A loop tryptophan lay in the middle of the binding site on this target, a flavodoxin-like domain-containing protein. On one side of it were a lysine-bearing helix and nearby tyrosines, and on the other a glycine-rich loop leading into a helix with an arginine.

The target sequence was: MGKTLVIYYSRKGQNYVNGSIKNLPKGNTEIVAEFIRDAVGSDLFEVKTKKTYAEDYRKCTEEAKEEIKNQVFPELIEQLDSVADYDSIVVAGPCWWGTYPMAVFTQLKGLDFIGKKVFSLMTHEGSGIGGSPVALRKYCVGAEVGEGLAIHGAEAAESKATVEAWAKRNL

The starting design, a helical minibinder of 70 residues, was: GVMDIVIKVWDIKNDLDFSDNSRKELYEKMQKLKDLEKELLEKFPNDKEAQKMVNSNIGFVMRKIEKKLQ

Folding the sequences together gives this model.
Amino acid sequence: MGKTLVIYYSRKGQNYVNGSIKNLPKGNTEIVAEFIRDAVGSDLFEVKTKKTYAEDYRKCTEEAKEEIKNQVFPELIEQLDSVADYDSIVVAGPCWWGTYPMAVFTQLKGLDFIGKKVFSLMTHEGSGIGGSPVALRKYCVGAEVGEGLAIHGAEAAESKATVEAWAKRNL
Amino acid sequence: GVMDIVIKVWDIKNDLDFSDNSRKELYEKMQKLKDLEKELLEKFPNDKEAQKMVNSNIGFVMRKIEKKLQ
């Protein structure tokens, strides 16, 4: 059965967008994840941490840095136990220090990806796809890693056509 | 690991974005990025995927510095 799941992390509020800090009512990765859902009928699963990252953008970036340096896997409010019902999994998140937020890896570590095709999607402000395909190879053991997509966060709201074309081509 | 280099690149990027930078400081940041390119090749000479990914991040920050120098 050809089903797609989008696992995503998204930060609303203070984000670095187009060279400055902006207060987003909705995170860019969430917008893109919804475009995928609308394009191919995927399910969505949002990664949500039990802890609250700092509202201040700069403080949040330092919290994220410490998580990566210390290999901290933040506890989640809710975790998926299985992706067995899906053929394709999109892992979407903002670029935090060149990779996904560590909370994404908390969710990925708990899943079996044998026989699955996984796709990296990264929202960014100029850095592109970053280390997300490498991260999927590390954490989604057994999966085939497909074509990734990088979406400039400042352009996320206008990215529907690009995201839809990518999703229909790959998913 | 390779993420230690990536973190250093992003430290430079964040300082560039959120601090005042003299021309001297911009050149110092550029040299630090060149030193990180060397460190990458020295520590991970056979990991071409990691080299491409990290060099993409370095290039991104170098271009930001070049814009500020203009």

All structures and effects on binding described here were computed, and none has been tested by experiment.

In the starting model, the binder's first helix set Ile7, Trp10 and Asp11 around that tryptophan, target Trp97, while binder Phe18 reached target Tyr16 and Tyr57. The binder's third helix laid Met53 and Phe60 along the glycine-rich loop and paired Glu49 with target Arg137. Each candidate was made from the baseline, meaning the best design up to that point, and compared with it.

Following Phe18→Leu/Glu49→Asp, the binder was predicted to bind the target more weakly. Binder Phe18 had nestled among target Tyr16, Ile21, Tyr57 and Arg58, of which leucine reached only Arg58. Binder Asp17 also stopped resting against target Tyr16, although binder Met3 picked up target Ile68. On the third helix, Asp49 kept the salt bridge to target Arg137 and the contact with Val134. The missing aromatic ring looked the likelier cause, but this pair alone could not establish that.

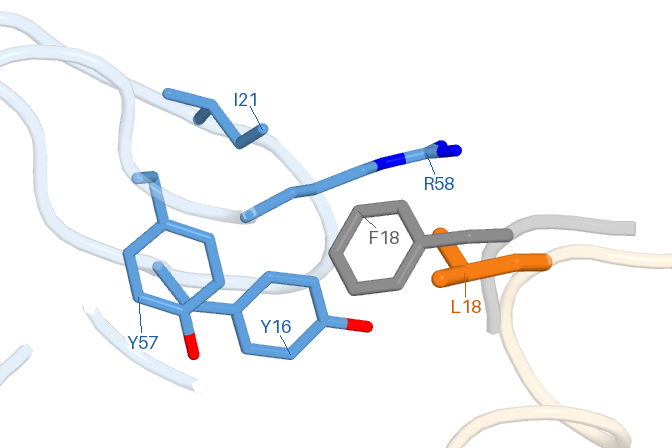
Phe18→Leu is shown with the old side chain in gray, the new one in orange, and target Tyr16, Ile21, Tyr57 and Arg58 in blue. In every panel, a dashed line is a polar contact in that particular model; only those that persist from model to model count as bonds in the text.

The computed outcome of Val6→Lys/Phe60→Leu for engagement of the target was a large loss. Binder Val6, on the first helix, had only grazed target Trp97 and Gly98, while binder Phe60 had lain against target Gly126 and Ser127. This candidate could not be placed reliably on the target, so there were no new contacts to read. A charge crowded beside Trp97, the removal of a flat ring from the loop, or both could have been responsible.

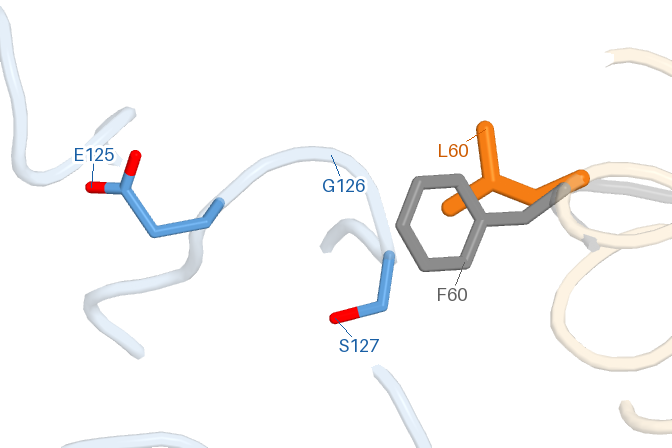
Phe60→Leu is shown by target Glu125, Gly126 and Ser127, with the candidate laid onto the baseline's pose.

The Ile7→Phe/Lys13→Asn candidate was modelled to engage the target far less strongly than the baseline did. Phenylalanine met the same target residues as binder Ile7 had, namely Lys65, Ile68, Lys69 and Trp97. Further along the first helix, Asn13 gave up the lysine's faint contact with target Tyr16, and binder Met3 came away from target Thr99. These modest changes did not explain so large a drop. A rigid ring may have fitted poorly between the target's helix and Trp97, but neither swap was tried alone.

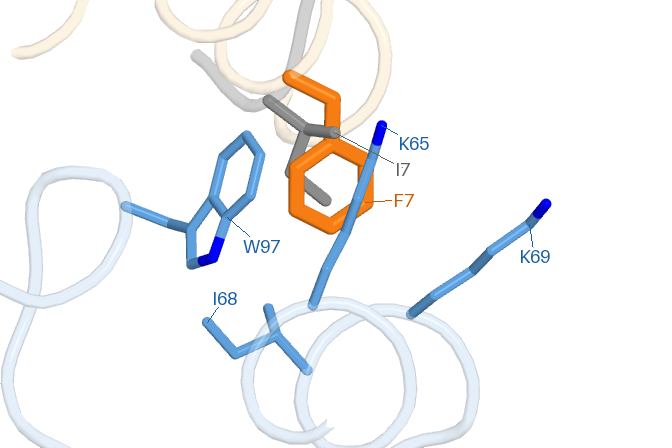
Ile7→Phe is shown among target Lys65, Ile68, Lys69 and Trp97.

With Glu49→Asp alone in place, the binder was expected to bind the target about as well as before. The shorter acid still paired with target Arg137 and leaned on Val134. Binder Met3 gained contact with target Ile68, and binder Lys52 came close to the like charge of Arg137. Either acid apparently served at position 49, which pointed to Phe18→Leu as the costly half of the first candidate. The starting design remained the baseline.

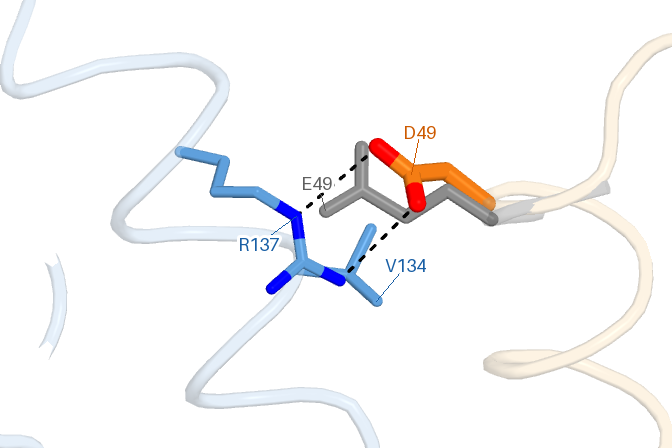
Glu49→Asp is shown by target Val134 and Arg137, with the old binder laid onto the new pose.

Introducing Trp10→Asn into the binder sharply decreased its predicted affinity for the target. From the first helix, the tryptophan had spanned two target loops, touching Cys95, Trp97 and Gly98 in one and Ser127 in the other. Asparagine retained only Trp97. A small polar amide presumably could neither bridge that distance nor bury the surface that the broad indole ring had covered.

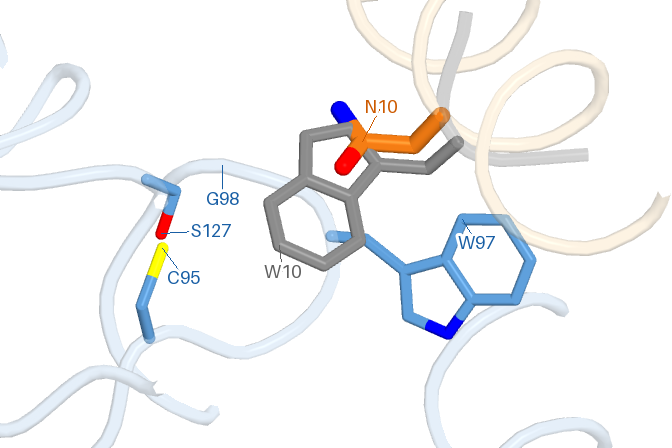
Trp10→Asn is shown with target Cys95, Trp97, Gly98 and Ser127.

For the Asp11→Thr candidate, the modelled interface bound much as the baseline's did. Binder Asp11 had formed a salt bridge with target Lys65 and rested against Trp97, whereas threonine only brushed them. The salt bridge therefore seemed to add little, as often happens when a surface ion pair competes with water. The swap was not carried forward.

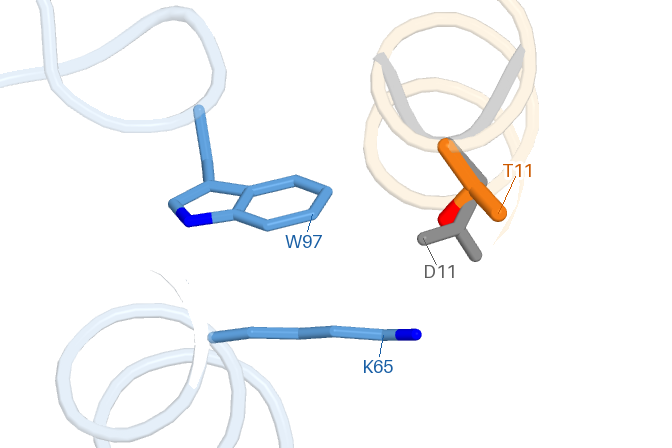
Asp11→Thr is shown beside target Lys65 and Trp97.

Following Phe60→Val, the binder was predicted to bind the target much more weakly. From the third helix, binder Phe60 had covered both target Gly126 and Ser127, while valine reached only Gly126. Glycine leaves its backbone exposed, offering a surface on which a flat ring can lie closely. Short, branched valine probably covered too little of it, and its lower tendency to form helices may have added to the cost.

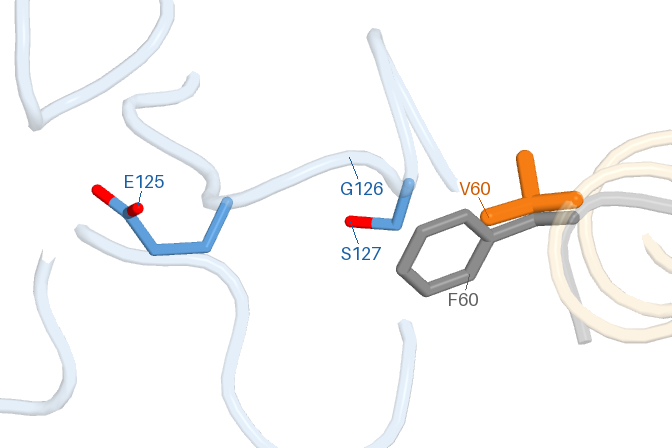
Phe60→Val is shown next to target Glu125, Gly126 and Ser127.

The computed outcome of Asn14→Phe for engagement of the target was an improvement. Binder Asn14, a helical turn beyond Trp10, had scarcely reached target Trp97. Phenylalanine settled against that tryptophan and extended to target Tyr57 and Thr61. The likely reason was that a nonpolar ring filled an underused space bordered by aromatic side chains, joining the patches covered by binder Trp10 and Phe18. This candidate became the baseline, carrying Phe14 forward.

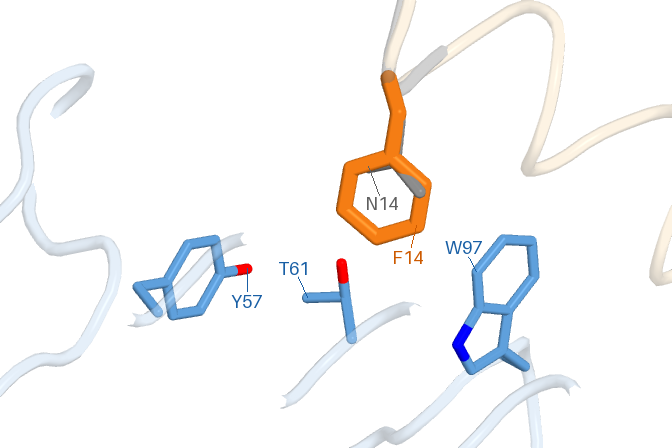
Asn14→Phe is shown among target Tyr57, Thr61 and Trp97.

The Trp10→Phe/Phe60→Trp candidate was modelled to engage the target less strongly than the new baseline did. Binder Phe10 still met target Cys95, Trp97, Gly98 and Ser127, and binder Trp60 still lay over target Gly126 and Ser127. Binder Met53 also gained a contact with target Gly130. With every partner retained, the contacts did not account for the loss. The smaller ring at position 10 may have filled its space less completely, or the larger one at position 60 may have sat awkwardly.

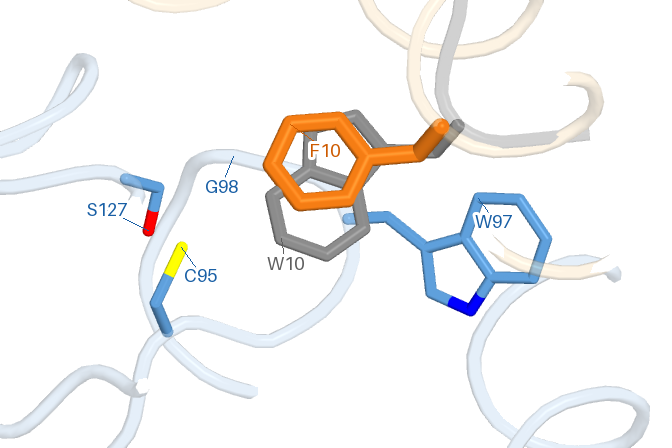
Trp10→Phe is shown with target Cys95, Trp97, Gly98 and Ser127.

With only Phe60→Trp in place, the binder was expected to bind the target about the same as the baseline. Tryptophan covered target Gly126 and Ser127 as phenylalanine had, and binder Met53 again picked up target Gly130. The loop seemed to accept either flat hydrophobic ring without rewarding the extra size. That made Trp10→Phe the likelier source of the previous candidate's loss. The baseline kept Phe60.

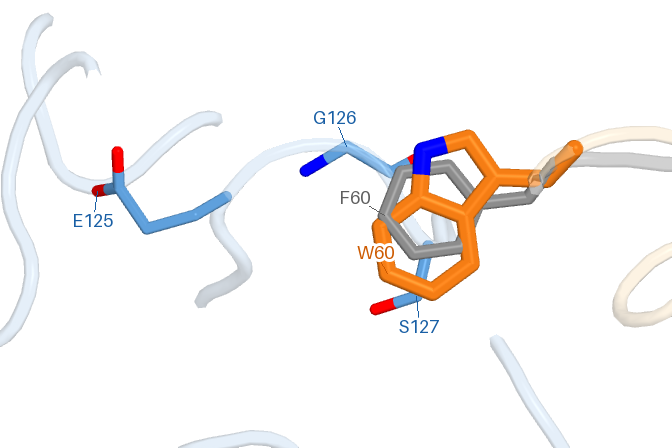
Phe60→Trp is shown along target Glu125, Gly126 and Ser127.

Introducing Ile7→Met/Met53→Ile into the binder decreased its predicted affinity for the target. On the first helix, Met7 kept the isoleucine's neighbours, target Lys65, Ile68, Lys69 and Trp97. On the third, Ile53 held on to target Gly131 and added Val134. Nothing in those contacts signalled a loss. A flexible methionine may have been costlier to fix in place at position 7, or a branched isoleucine may have followed the loop less well, but the two effects could not be separated.

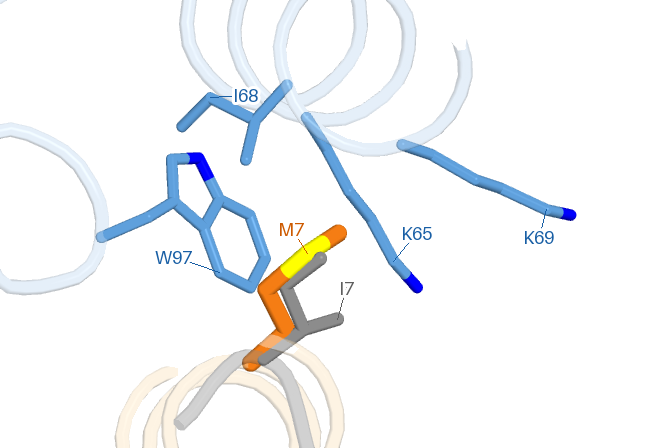
Ile7→Met is shown among target Lys65, Ile68, Lys69 and Trp97.

For the Phe14→Leu/Phe60→Leu candidate, the modelled interface bound far worse. Binder Leu14 stayed against target Trp97 but fell short of Tyr57 and Thr61. Binder Leu60 still touched target Gly126 and Ser127, though without a flat face to lay on them. Both positions remained hydrophobic, so the result suggested that size and shape mattered at one or both. How the loss divided between them was unknown.

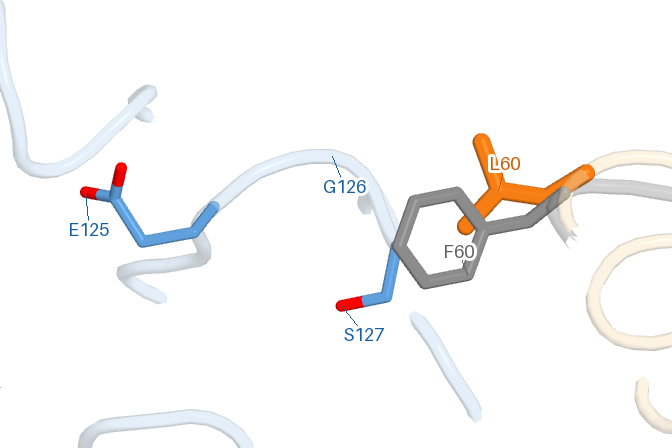
Phe60→Leu is shown beside target Glu125, Gly126 and Ser127.

Following Phe14→Thr, the binder was predicted to bind the target more weakly. Threonine gave up the ring's contacts with target Tyr57 and Thr61 and only skimmed Arg58 and Trp97. It thus resembled the asparagine of the starting design, another small polar side chain that hardly reached the target. This single swap supported the inference that binder position 14 contributed by filling the space beside Trp97.

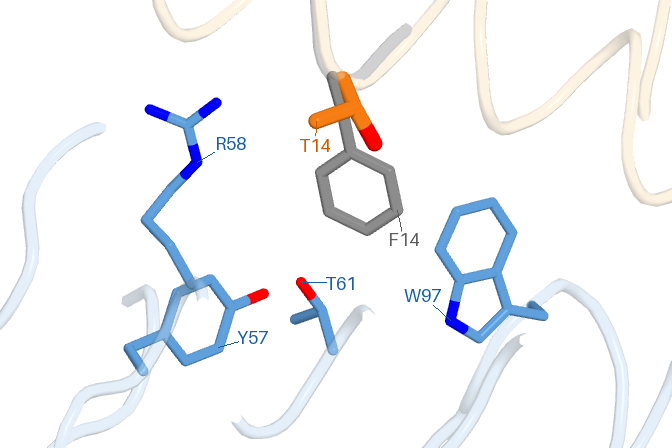
Phe14→Thr is shown with target Tyr57, Arg58, Thr61 and Trp97.

The computed outcome of Phe14→Leu/Phe60→His for engagement of the target was a large loss. Binder Leu14 once more kept only target Trp97. Binder His60 lay against target Gly126 and Ser127 and added a hydrogen bond to the backbone of Gly126. That bond did not bring the candidate back to the baseline's level, perhaps because burying a polar ring means giving up its bonds to water. Since position 14 changed too, histidine's own effect stayed uncertain.

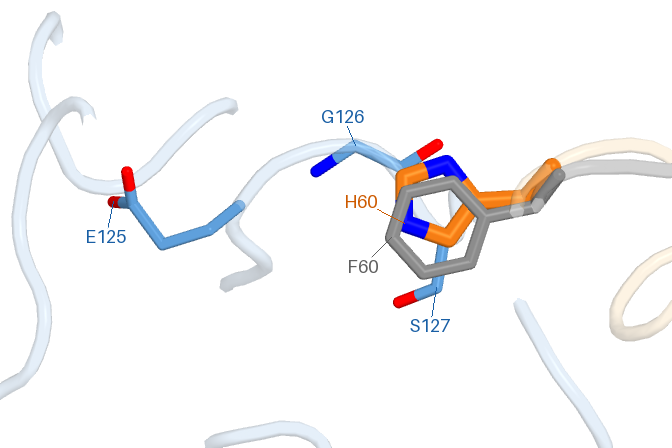
Phe60→His is shown by target Glu125, Gly126 and Ser127.

The candidate with Trp10→Phe alone was modelled to engage the target far less strongly than the baseline did. Binder Trp10 had linked target Cys95, Trp97 and Gly98 with Ser127, but the phenylalanine version gave no trustworthy arrangement on the target. An aromatic ring was apparently not enough here, and the fuller indole seemed to be needed. The same swap had cost less alongside Phe60→Trp, a difference that the contacts left unexplained.

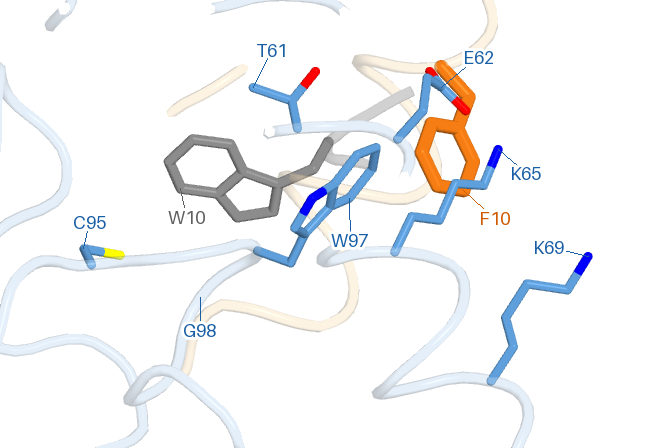
Trp10→Phe is shown near target Lys65, Lys69, Cys95, Trp97 and Gly98, with the candidate laid onto the baseline's pose.

With Glu42→Lys/Asn57→Phe in place, the binder was expected to bind the target better. Binder Asn57, between Met53 and Phe60 on the third helix, had made only glancing contact with target Gly98. Phenylalanine rested on both Gly98 and Gly130, linking the two target loops, while binder Met3 left target Thr99. Binder position 42, on the second helix, had no consistent contact with the target as either glutamate or lysine. A new ring over exposed glycine backbone was the likelier explanation, although an indirect effect of the charge reversal could not be excluded. Both swaps were kept.

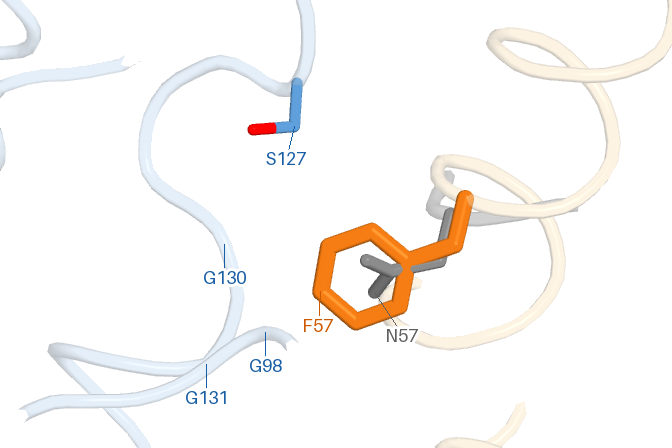
Asn57→Phe is shown with target Gly98, Ser127, Gly130 and Gly131.

That candidate was the best design overall, differing from the start by Asn14→Phe/Glu42→Lys/Asn57→Phe. It was predicted to bind far better than the starting design, and its interface was modelled with confidence.

Its sequence was: GVMDIVIKVWDIKFDLDFSDNSRKELYEKMQKLKDLEKELLKKFPNDKEAQKMVNSFIGFVMRKIEKKLQ

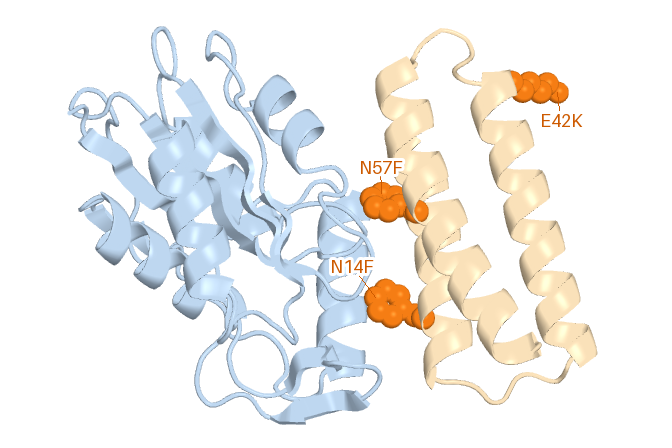
The final complex is shown with the target in pale blue, the binder in pale orange, and the side chains that differ from the start as orange spheres.

The predictions favored a binder that surrounded target Trp97 and covered the neighbouring glycine-rich loop with flat hydrophobic rings. On the binder's first helix, that meant tryptophan at position 10 to span the two loops, phenylalanine at 14 against target Thr61 and Trp97, and phenylalanine at 18 among target Tyr16, Ile21, Tyr57 and Arg58. On the third helix, it meant phenylalanine or tryptophan at 60 over target Gly126 and Ser127, and probably phenylalanine at 57 over Gly98 and Gly130, though that swap was only seen together with Lys42. Binder Ile7 and Met53 seemed best left alone, on the evidence of paired swaps.

The charged contacts were more forgiving in the models: either acid at binder position 49 paired with target Arg137, and the salt bridge from binder Asp11 could be given up at little cost. The clearest things to avoid were shrinking Trp10, even to phenylalanine, a small polar side chain at 14, and valine at 60. Leucine at 14, 18 or 60, histidine at 60 and lysine at 6 also called for caution, since each appeared only in paired swaps that were predicted to weaken binding.